# Design review: a nanobody against a Chloroflexota oxidoreductase domain

The surface this nanobody covers is formed by two helical stretches and an adjoining loop, with a hydrophobic patch bordered by lysine and arginine side chains. It belongs to a Gfo/Idh/MocA-like oxidoreductase N-terminal domain-containing protein from a Chloroflexota bacterium. All structures and binding effects described here are computed, not measured.

Target sequence: MLNVVLIGVGAVSKSHISAWLKQENARVIGVADFFADRAEAAAKFLGAEKWSDDYRDLIDSDDVDAVDICVTEAAHVDVATDAENAGKHILVEKPISTTLQMLI

Starting nanobody (VHH, 118 residues): QVQLVETGGGLVQAGGSLRLSCATSGFTFLVFEMGWYRQAPGKERELVASIDIFGLLNYADSVKGRFTISRDNAKNTISLEMNSLKPDDTAVYYCNIDYIDDDDEDNWGQGTQVTVSS

Predicted complex (target, then binder):
Amino acid sequence: MLNVVLIGVGAVSKSHISAWLKQENARVIGVADFFADRAEAAAKFLGAEKWSDDYRDLIDSDDVDAVDICVTEAAHVDVATDAENAGKHILVEKPISTTLQMLI
Amino acid sequence: QVQLVETGGGLVQAGGSLRLSCATSGFTFLVFEMGWYRQAPGKERELVASIDIFGLLNYADSVKGRFTISRDNAKNTISLEMNSLKPDDTAVYYCNIDYIDDDDEDNWGQGTQVTVSS
Repeated sequence: MLNVVLIGVGAVSKSHISAWLKQENARVIGVADFFADRAEAAAKFLGAEKWSDDYRDLIDSDDVDAVDICVTEAAHVDVATDAENAGKHILVEKPISTTLQMLI
Repeated sequence: QVQLVETGGGLVQAGGSLRLSCATSGFTFLVFEMGWYRQAPGKERELVASIDIFGLLNYADSVKGRFTISRDNAKNTISLEMNSLKPDDTAVYYCNIDYIDDDDEDNWGQGTQVTVSS
């Protein structure tokens, strides 16, 4: 079971959320979004235990395996860099199901 | 391919109420976000109210407390209950539904006219 932190739950995340709803070998355990109310609501919808308006609160935990990056701005580079420095797999490509199969 | 049909508009006196409804062509795709938009003559189309897959609601400041968006997932419809209507609410009202697995371009119907007389 892969434990994933989802970063960004706006329109960019649409196809990733669709994939997560179908996935049995991975689960979203944390959600981050600049808007805290979106992060909390998305966490409850996806069954994630944690949420934050700052992804850095979530990605360093030992129970996190991968970080799914769904932000729309230059923040992509910063999030990817921080996730790499935390030793986490990075999911940014479409289709996400193919990337997950490669990790499992 | 997906058709949106807005109904429920009309002429109403200030302070009155209307309930708008939006029906789809019967596709059963999972909805990421749905909302009501309006466009008055000479103005850009603006968001009025939306509800997303997470259940979060968003209202334009000008309609907060007066309008209520709701959805009926069994019928694939969305509604906009409009209370305490003002002349400034006069516009053509459009619904829009953004399906999670649909990569189609924006698709807008003819809309429904709301006219609020003073």

Numbering runs sequentially along each chain, without an antibody scheme. On the target, V9, I17, A41, A42 and F45 form the patch, and K14, K22 and R38 supply the charges. Each variant is made from and compared with the reference, the best design so far, which is initially the starting nanobody.

## The charged border at target R38 and K14

D52G makes the modelled interaction much weaker. In the reference, D52 in the binder's CDR2 forms a salt bridge with target R38, whereas the variant cannot be placed reliably on the target. Glycine removes the charge and frees the backbone, and either could matter. The starting design remains the reference.

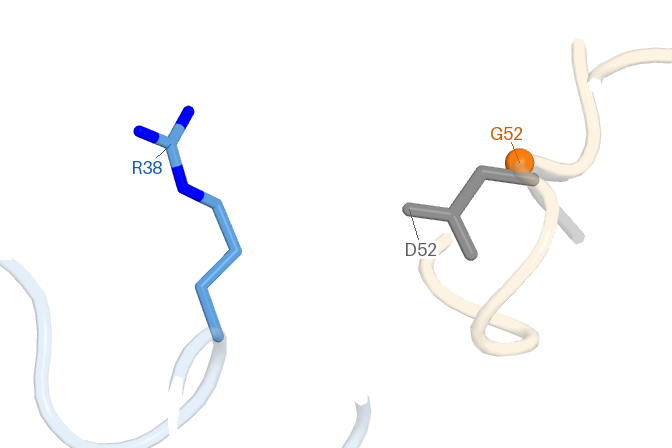
D52G beside target R38, with the old side chain in gray, the new residue in orange and target residues in blue. Here and below, any dashes link polar atoms that lie close in one sampled model; the description keeps to bonds found in a majority of the models.

L30D/F32E/D52Q also weakens the modelled interaction greatly. Beforehand, binder L30 grazes target L21, binder F32 rests against target A11 and K14, and binder D52 pairs with target R38. Afterwards, no dependable arrangement emerges. Losing an aromatic surface and a salt bridge together is a plausible cause, but the edits cannot be separated, and none is kept.

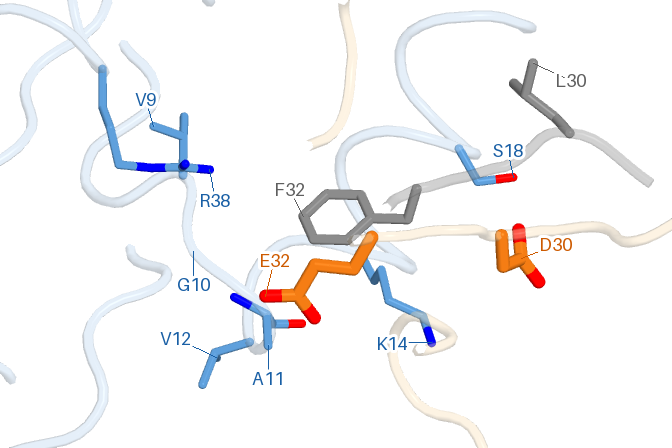
F32E and L30D, overlaid on the reference's placement, near target A11, K14, S18 and R38.

With F32V/F54P/D98E/Y99L, the modelled interaction is again far weaker, and the reference stands. Binder F54 normally fills the hydrophobic patch, while binder F32, D98 and the backbone of Y99 all engage target K14. The variant has no trustworthy placement. Proline is a natural suspect because it removes a large ring and constrains CDR2, though it is not tested alone.

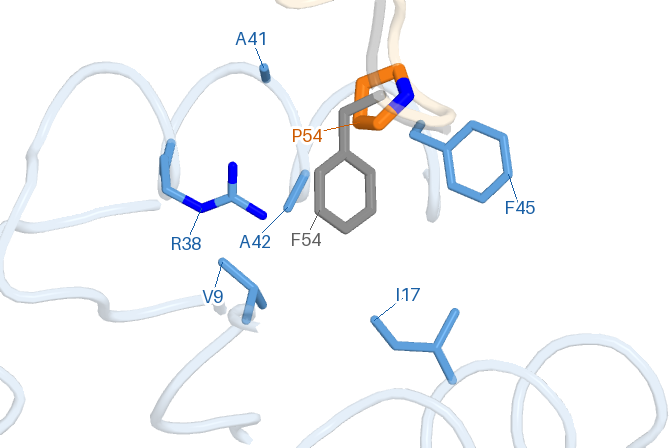
F54P, overlaid on the reference's placement, among target V9, I17, R38, A41, A42 and F45.

D98E alone leaves the modelled interaction essentially unchanged. Either acid at this CDR3 position lies against target K14 and forms a salt bridge with it, so the flexible lysine appears to accommodate the extra methylene. The reference keeps D98.

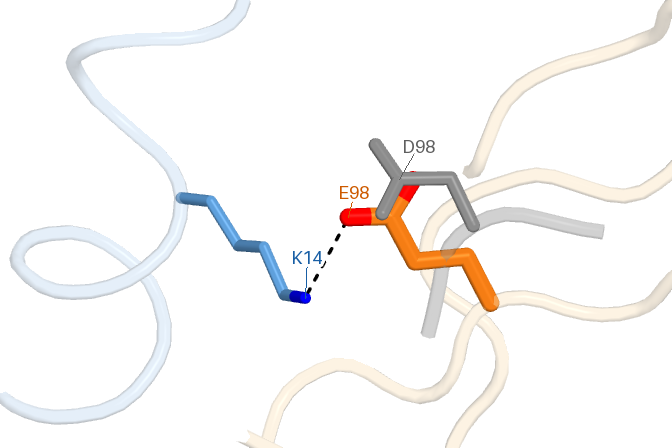
D98E beside target K14.

## The loop around target G10 and its flanks

F32W/D52E/L56G strengthens the modelled interaction and becomes the reference. Where binder F32 meets target A11 and K14, the larger W32 spans target G10, K14 and I17. Binder E52 gives up the salt bridge to target R38 and only brushes target G10, while binder G56 trades leucine's packing against target R38 and A41 for a faint touch on R38.

Elsewhere, binder L30 gains contact with target F45, and binder D98 loses its packing against target K14 but retains the salt bridge. Broader hydrophobic coverage may outweigh the losses, although no single edit can take the credit. The salt bridge to target R38 is evidently dispensable in this setting.

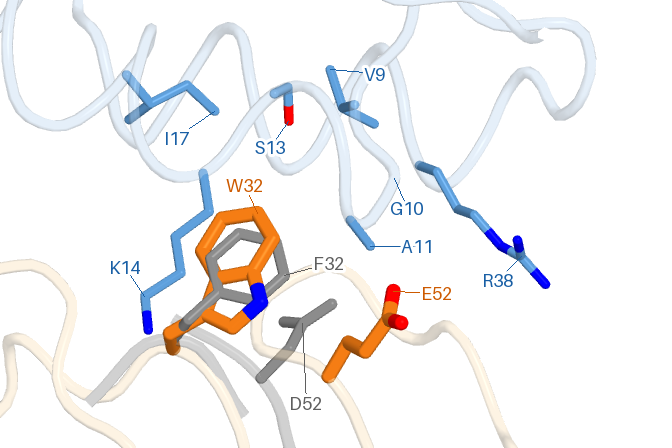
F32W and D52E with target G10, A11, K14, I17 and R38.

The modelled interaction becomes much weaker with G56R/L57Y/D98L/I100V, which is dropped. In the reference, binder G56 and L57 skim target R38, binder D98 pairs with target K14, and binder I100 lies against target S18 and F45. The variant's position is uncertain. Removing an acid near a lysine while adding an arginine near another arginine probably suits this basic border poorly.

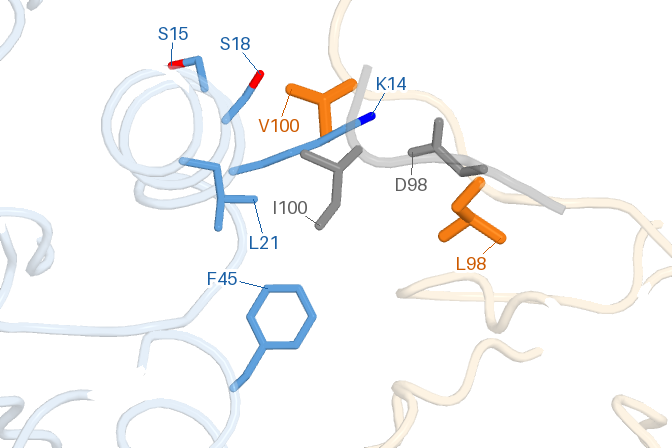
I100V and D98L, overlaid on the reference's placement, near target K14, S18, L21 and F45.

G55D gives a weaker modelled interaction and is not kept. Binder G55 makes marginal contact with target R38, but aspartate finds no lasting partner despite its complementary charge. The contacts explain little here. The CDR2 turn may prefer backbone angles that glycine adopts more easily.

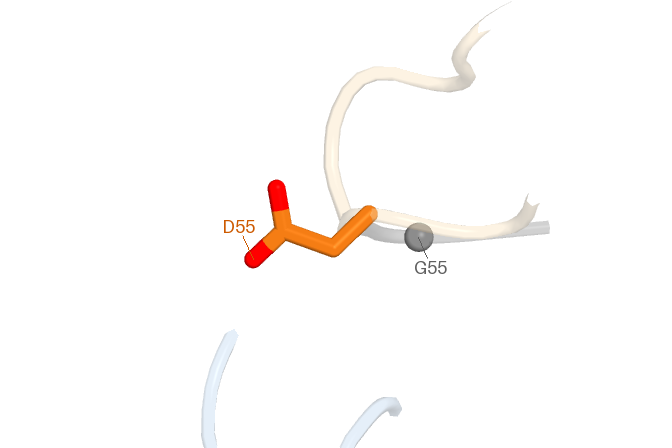
G55D, with no target residue close enough to be drawn.

W32Q sharply weakens the modelled interaction, so W32 stays. The binder's indole ring covers target G10, K14 and I17, and with glutamine the complex has no reliable geometry. This single edit suggests that the site needs a broad, largely nonpolar face, which a flexible amide cannot supply.

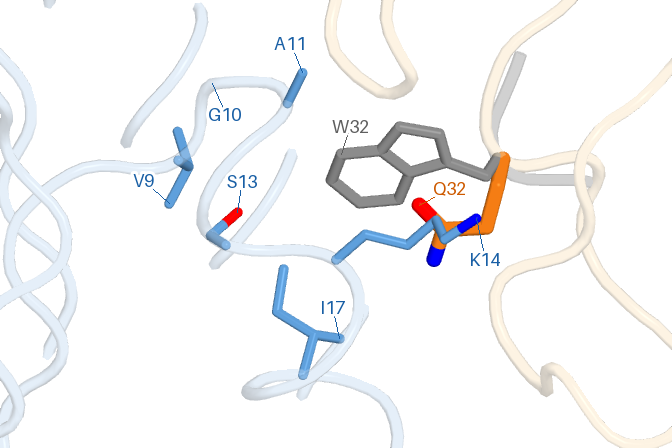
W32Q among target V9, G10, A11, S13, K14 and I17.

## Around target F45 and the binder's CDR1

I53R produces a far weaker modelled interaction and is set aside. Binder I53 sits against the ring of target F45, and the arginine variant cannot be positioned with confidence. A long, charged side chain is probably costly to bury here, especially on a surface already bordered by positive charge.

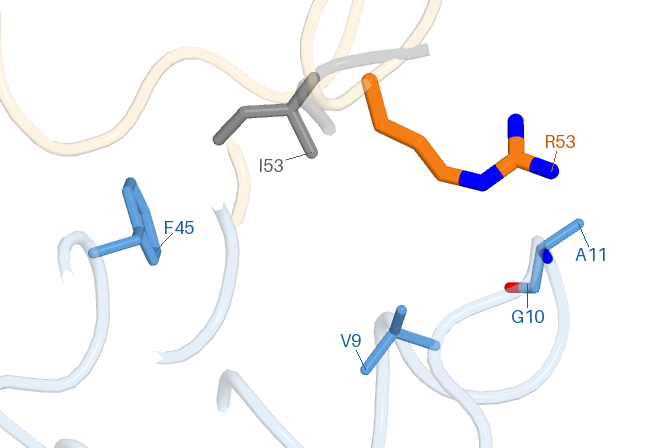
I53R with target V9, G10, A11 and F45.

With I53L, the modelled interaction gets stronger, and this variant becomes the reference. Leucine keeps the contact with target F45, while neighboring binder F54 stops packing against target R38. These contacts do not readily explain the gain. Moving the side-chain branch away from the backbone may let CDR2 settle more comfortably.

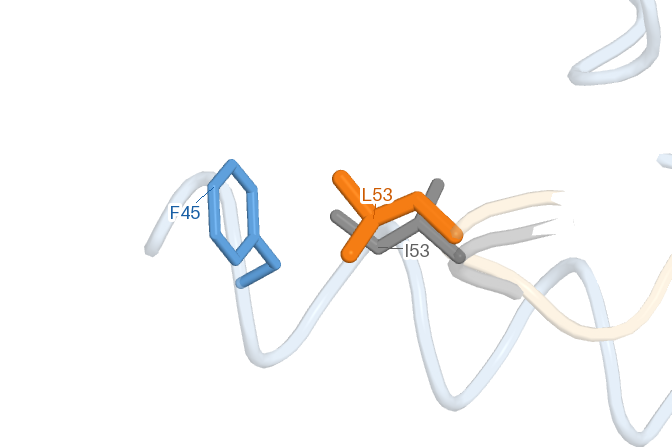
I53L beside target F45.

L30Q/E52R/L53R/I100Y leaves the modelled interaction much weaker and the reference unchanged. Before the edits, binder L30 and L53 both meet target F45, binder E52 grazes target G10 and A11, and binder I100 rests on target I17 and S18. No credible placement remains afterwards. The result agrees with the earlier arginine at binder position 53, though the other edits may contribute.

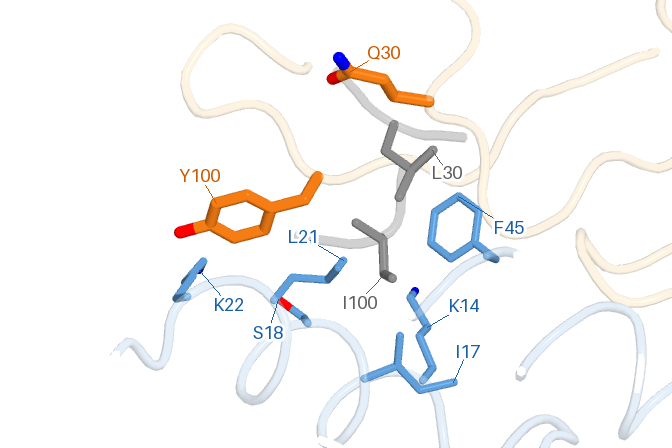
I100Y and L30Q, overlaid on the reference's placement, near target I17, S18, L21 and F45.

M34S weakens the modelled interaction, and the reference retains methionine. Neither residue at this CDR1 position holds a steady contact with the target, so the effect is presumably indirect. This side chain usually points into a nanobody's core, where serine might support the loop less well.

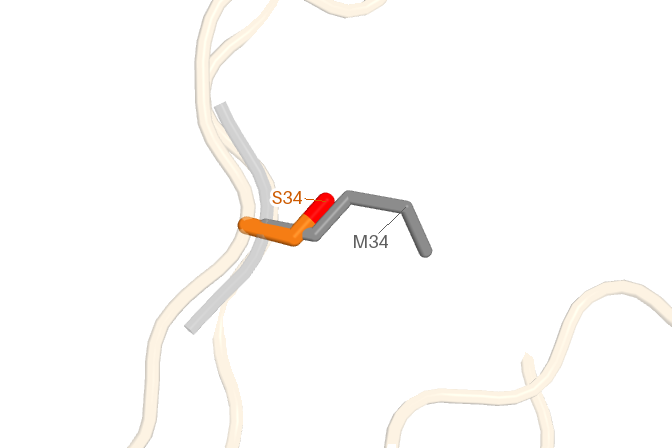
M34S, with no target residue near enough to be shown.

F29G/L30I/M34S/D98E makes the modelled interaction stronger, and all four edits enter the reference. Binder I30 meets target F45 as leucine does, and binder E98 adds packing against target K14 to the existing salt bridge. Binder positions 29 and 34 have no persistent target contact before or after. Because D98E alone is neutral in the starting design and M34S alone is unfavorable, the gain may depend on the combination, perhaps through a reshaped CDR1.

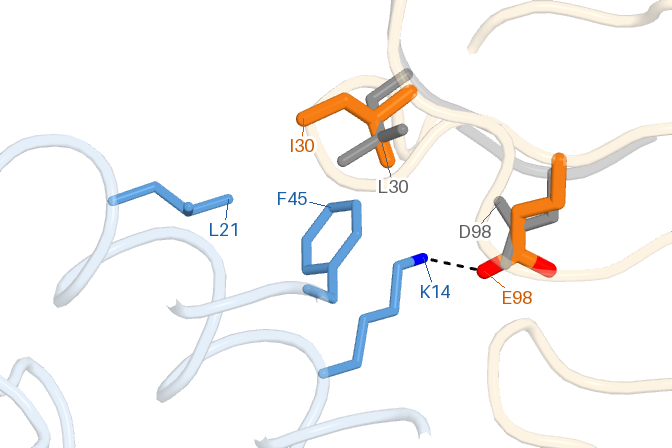
L30I and D98E with target K14, L21 and F45.

## The hydrophobic patch and the helix carrying target K14

Under L53Y/F54D/G55S, the modelled interaction gets much weaker, and the edits are discarded. Binder Y53 hydrogen-bonds to the backbone of target V9 and reaches target I17 and A42 as well as F45. Binder D54, however, only skims target R38 and A41, abandoning the patch that phenylalanine covers, and binder S55 loses glycine's light touch on target R38.

Binder I100 also gains target F45, while binder W32 loses target G10. The likeliest reading is that the new contacts cannot make up for replacing a well-buried aromatic ring with a carboxylate.

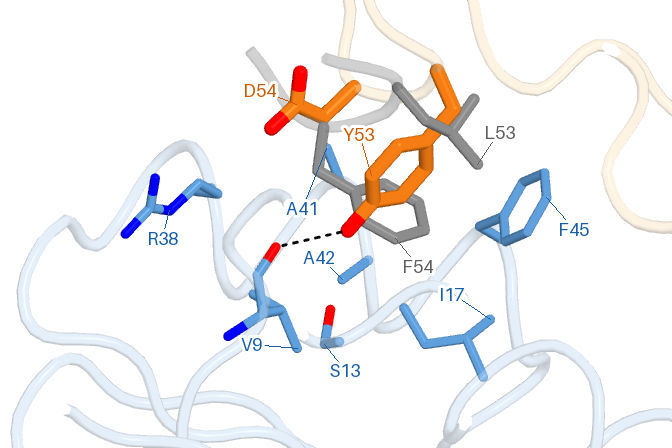
F54D and L53Y among target V9, I17, R38, A41, A42 and F45.

F54L/L57V/E98D/D101T greatly weakens the modelled interaction and is not carried forward. In the reference, binder F54 fills the patch, binder L57 brushes target R38, and binder E98 pairs with target K14. Binder D101 hydrogen-bonds to target S18 and forms a salt bridge with target K22. The variant has no dependable placement. Since earlier references tolerate D98, the smaller side chain at position 54 and the lost acid at 101 are likelier causes, though neither is isolated.

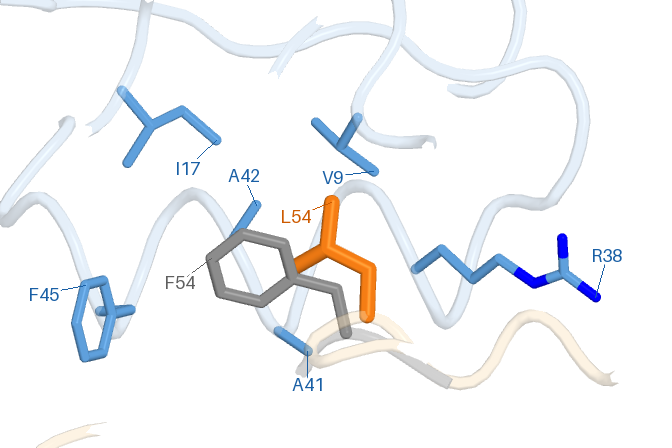
F54L, overlaid on the reference's placement, among target V9, I17, R38, A41, A42 and F45.

E98P yields a much weaker modelled interaction, so glutamate stays. Proline loses both the packing and the salt bridge with target K14, and the nanobody shifts. Binder W32 leaves target G10, and binder I100 leaves target I17 and S18. The missing charge and a constrained CDR3 backbone could both contribute.

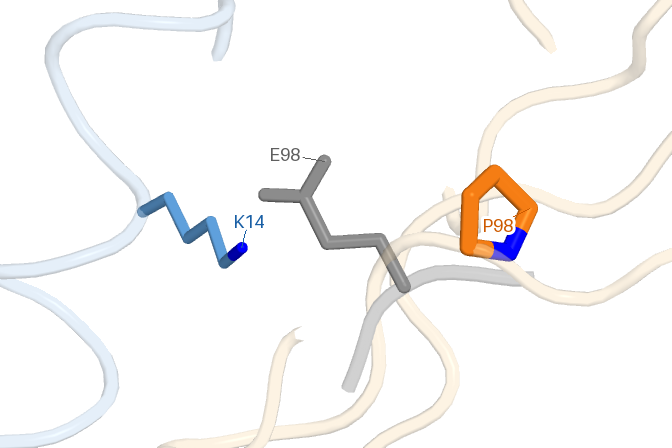
E98P beside target K14.

## The whole interface

The best design overall is the reference established by F29G/L30I/M34S/D98E, which also carries F32W/D52E/L56G and I53L. Its modelled interaction is much stronger than that of the starting nanobody, and its interface is predicted with moderate confidence.

Final sequence: QVQLVETGGGLVQAGGSLRLSCATSGFTGIVWESGWYRQAPGKERELVASIELFGGLNYADSVKGRFTISRDNAKNTISLEMNSLKPDDTAVYYCNIEYIDDDDEDNWGQGTQVTVSS

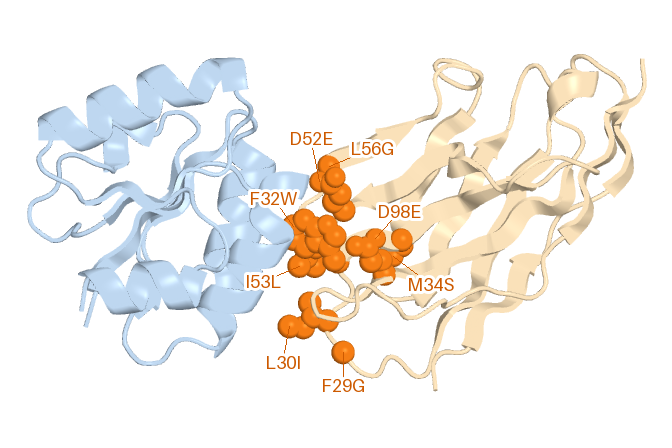
The final complex, with the target in pale blue, the binder in pale orange and side chains that differ from the start as orange spheres.

The predictions favor a hydrophobic center built from CDR1 and CDR2. Binder F54 supplies an aromatic ring for target V9, I17, A41, A42 and F45, and binder W32 spreads across target G10, K14 and I17. Aliphatic residues at binder positions 30 and 53 meet target F45, with leucine preferred to isoleucine at 53.

In CDR3, they favor an acid at binder position 98, either aspartate or glutamate, facing target K14. The best design also retains hydrophobic I100 against target I17 and S18, and acidic D101 toward target S18 and K22, although these two positions are only edited in combinations.

The predictions argue against charged residues at binder positions 53 and 54, smaller polar residues at 32, proline at 98 and replacing glycine at 55. Edits at binder positions 34 and 52 appear to depend on context and are best judged together with the surrounding loop.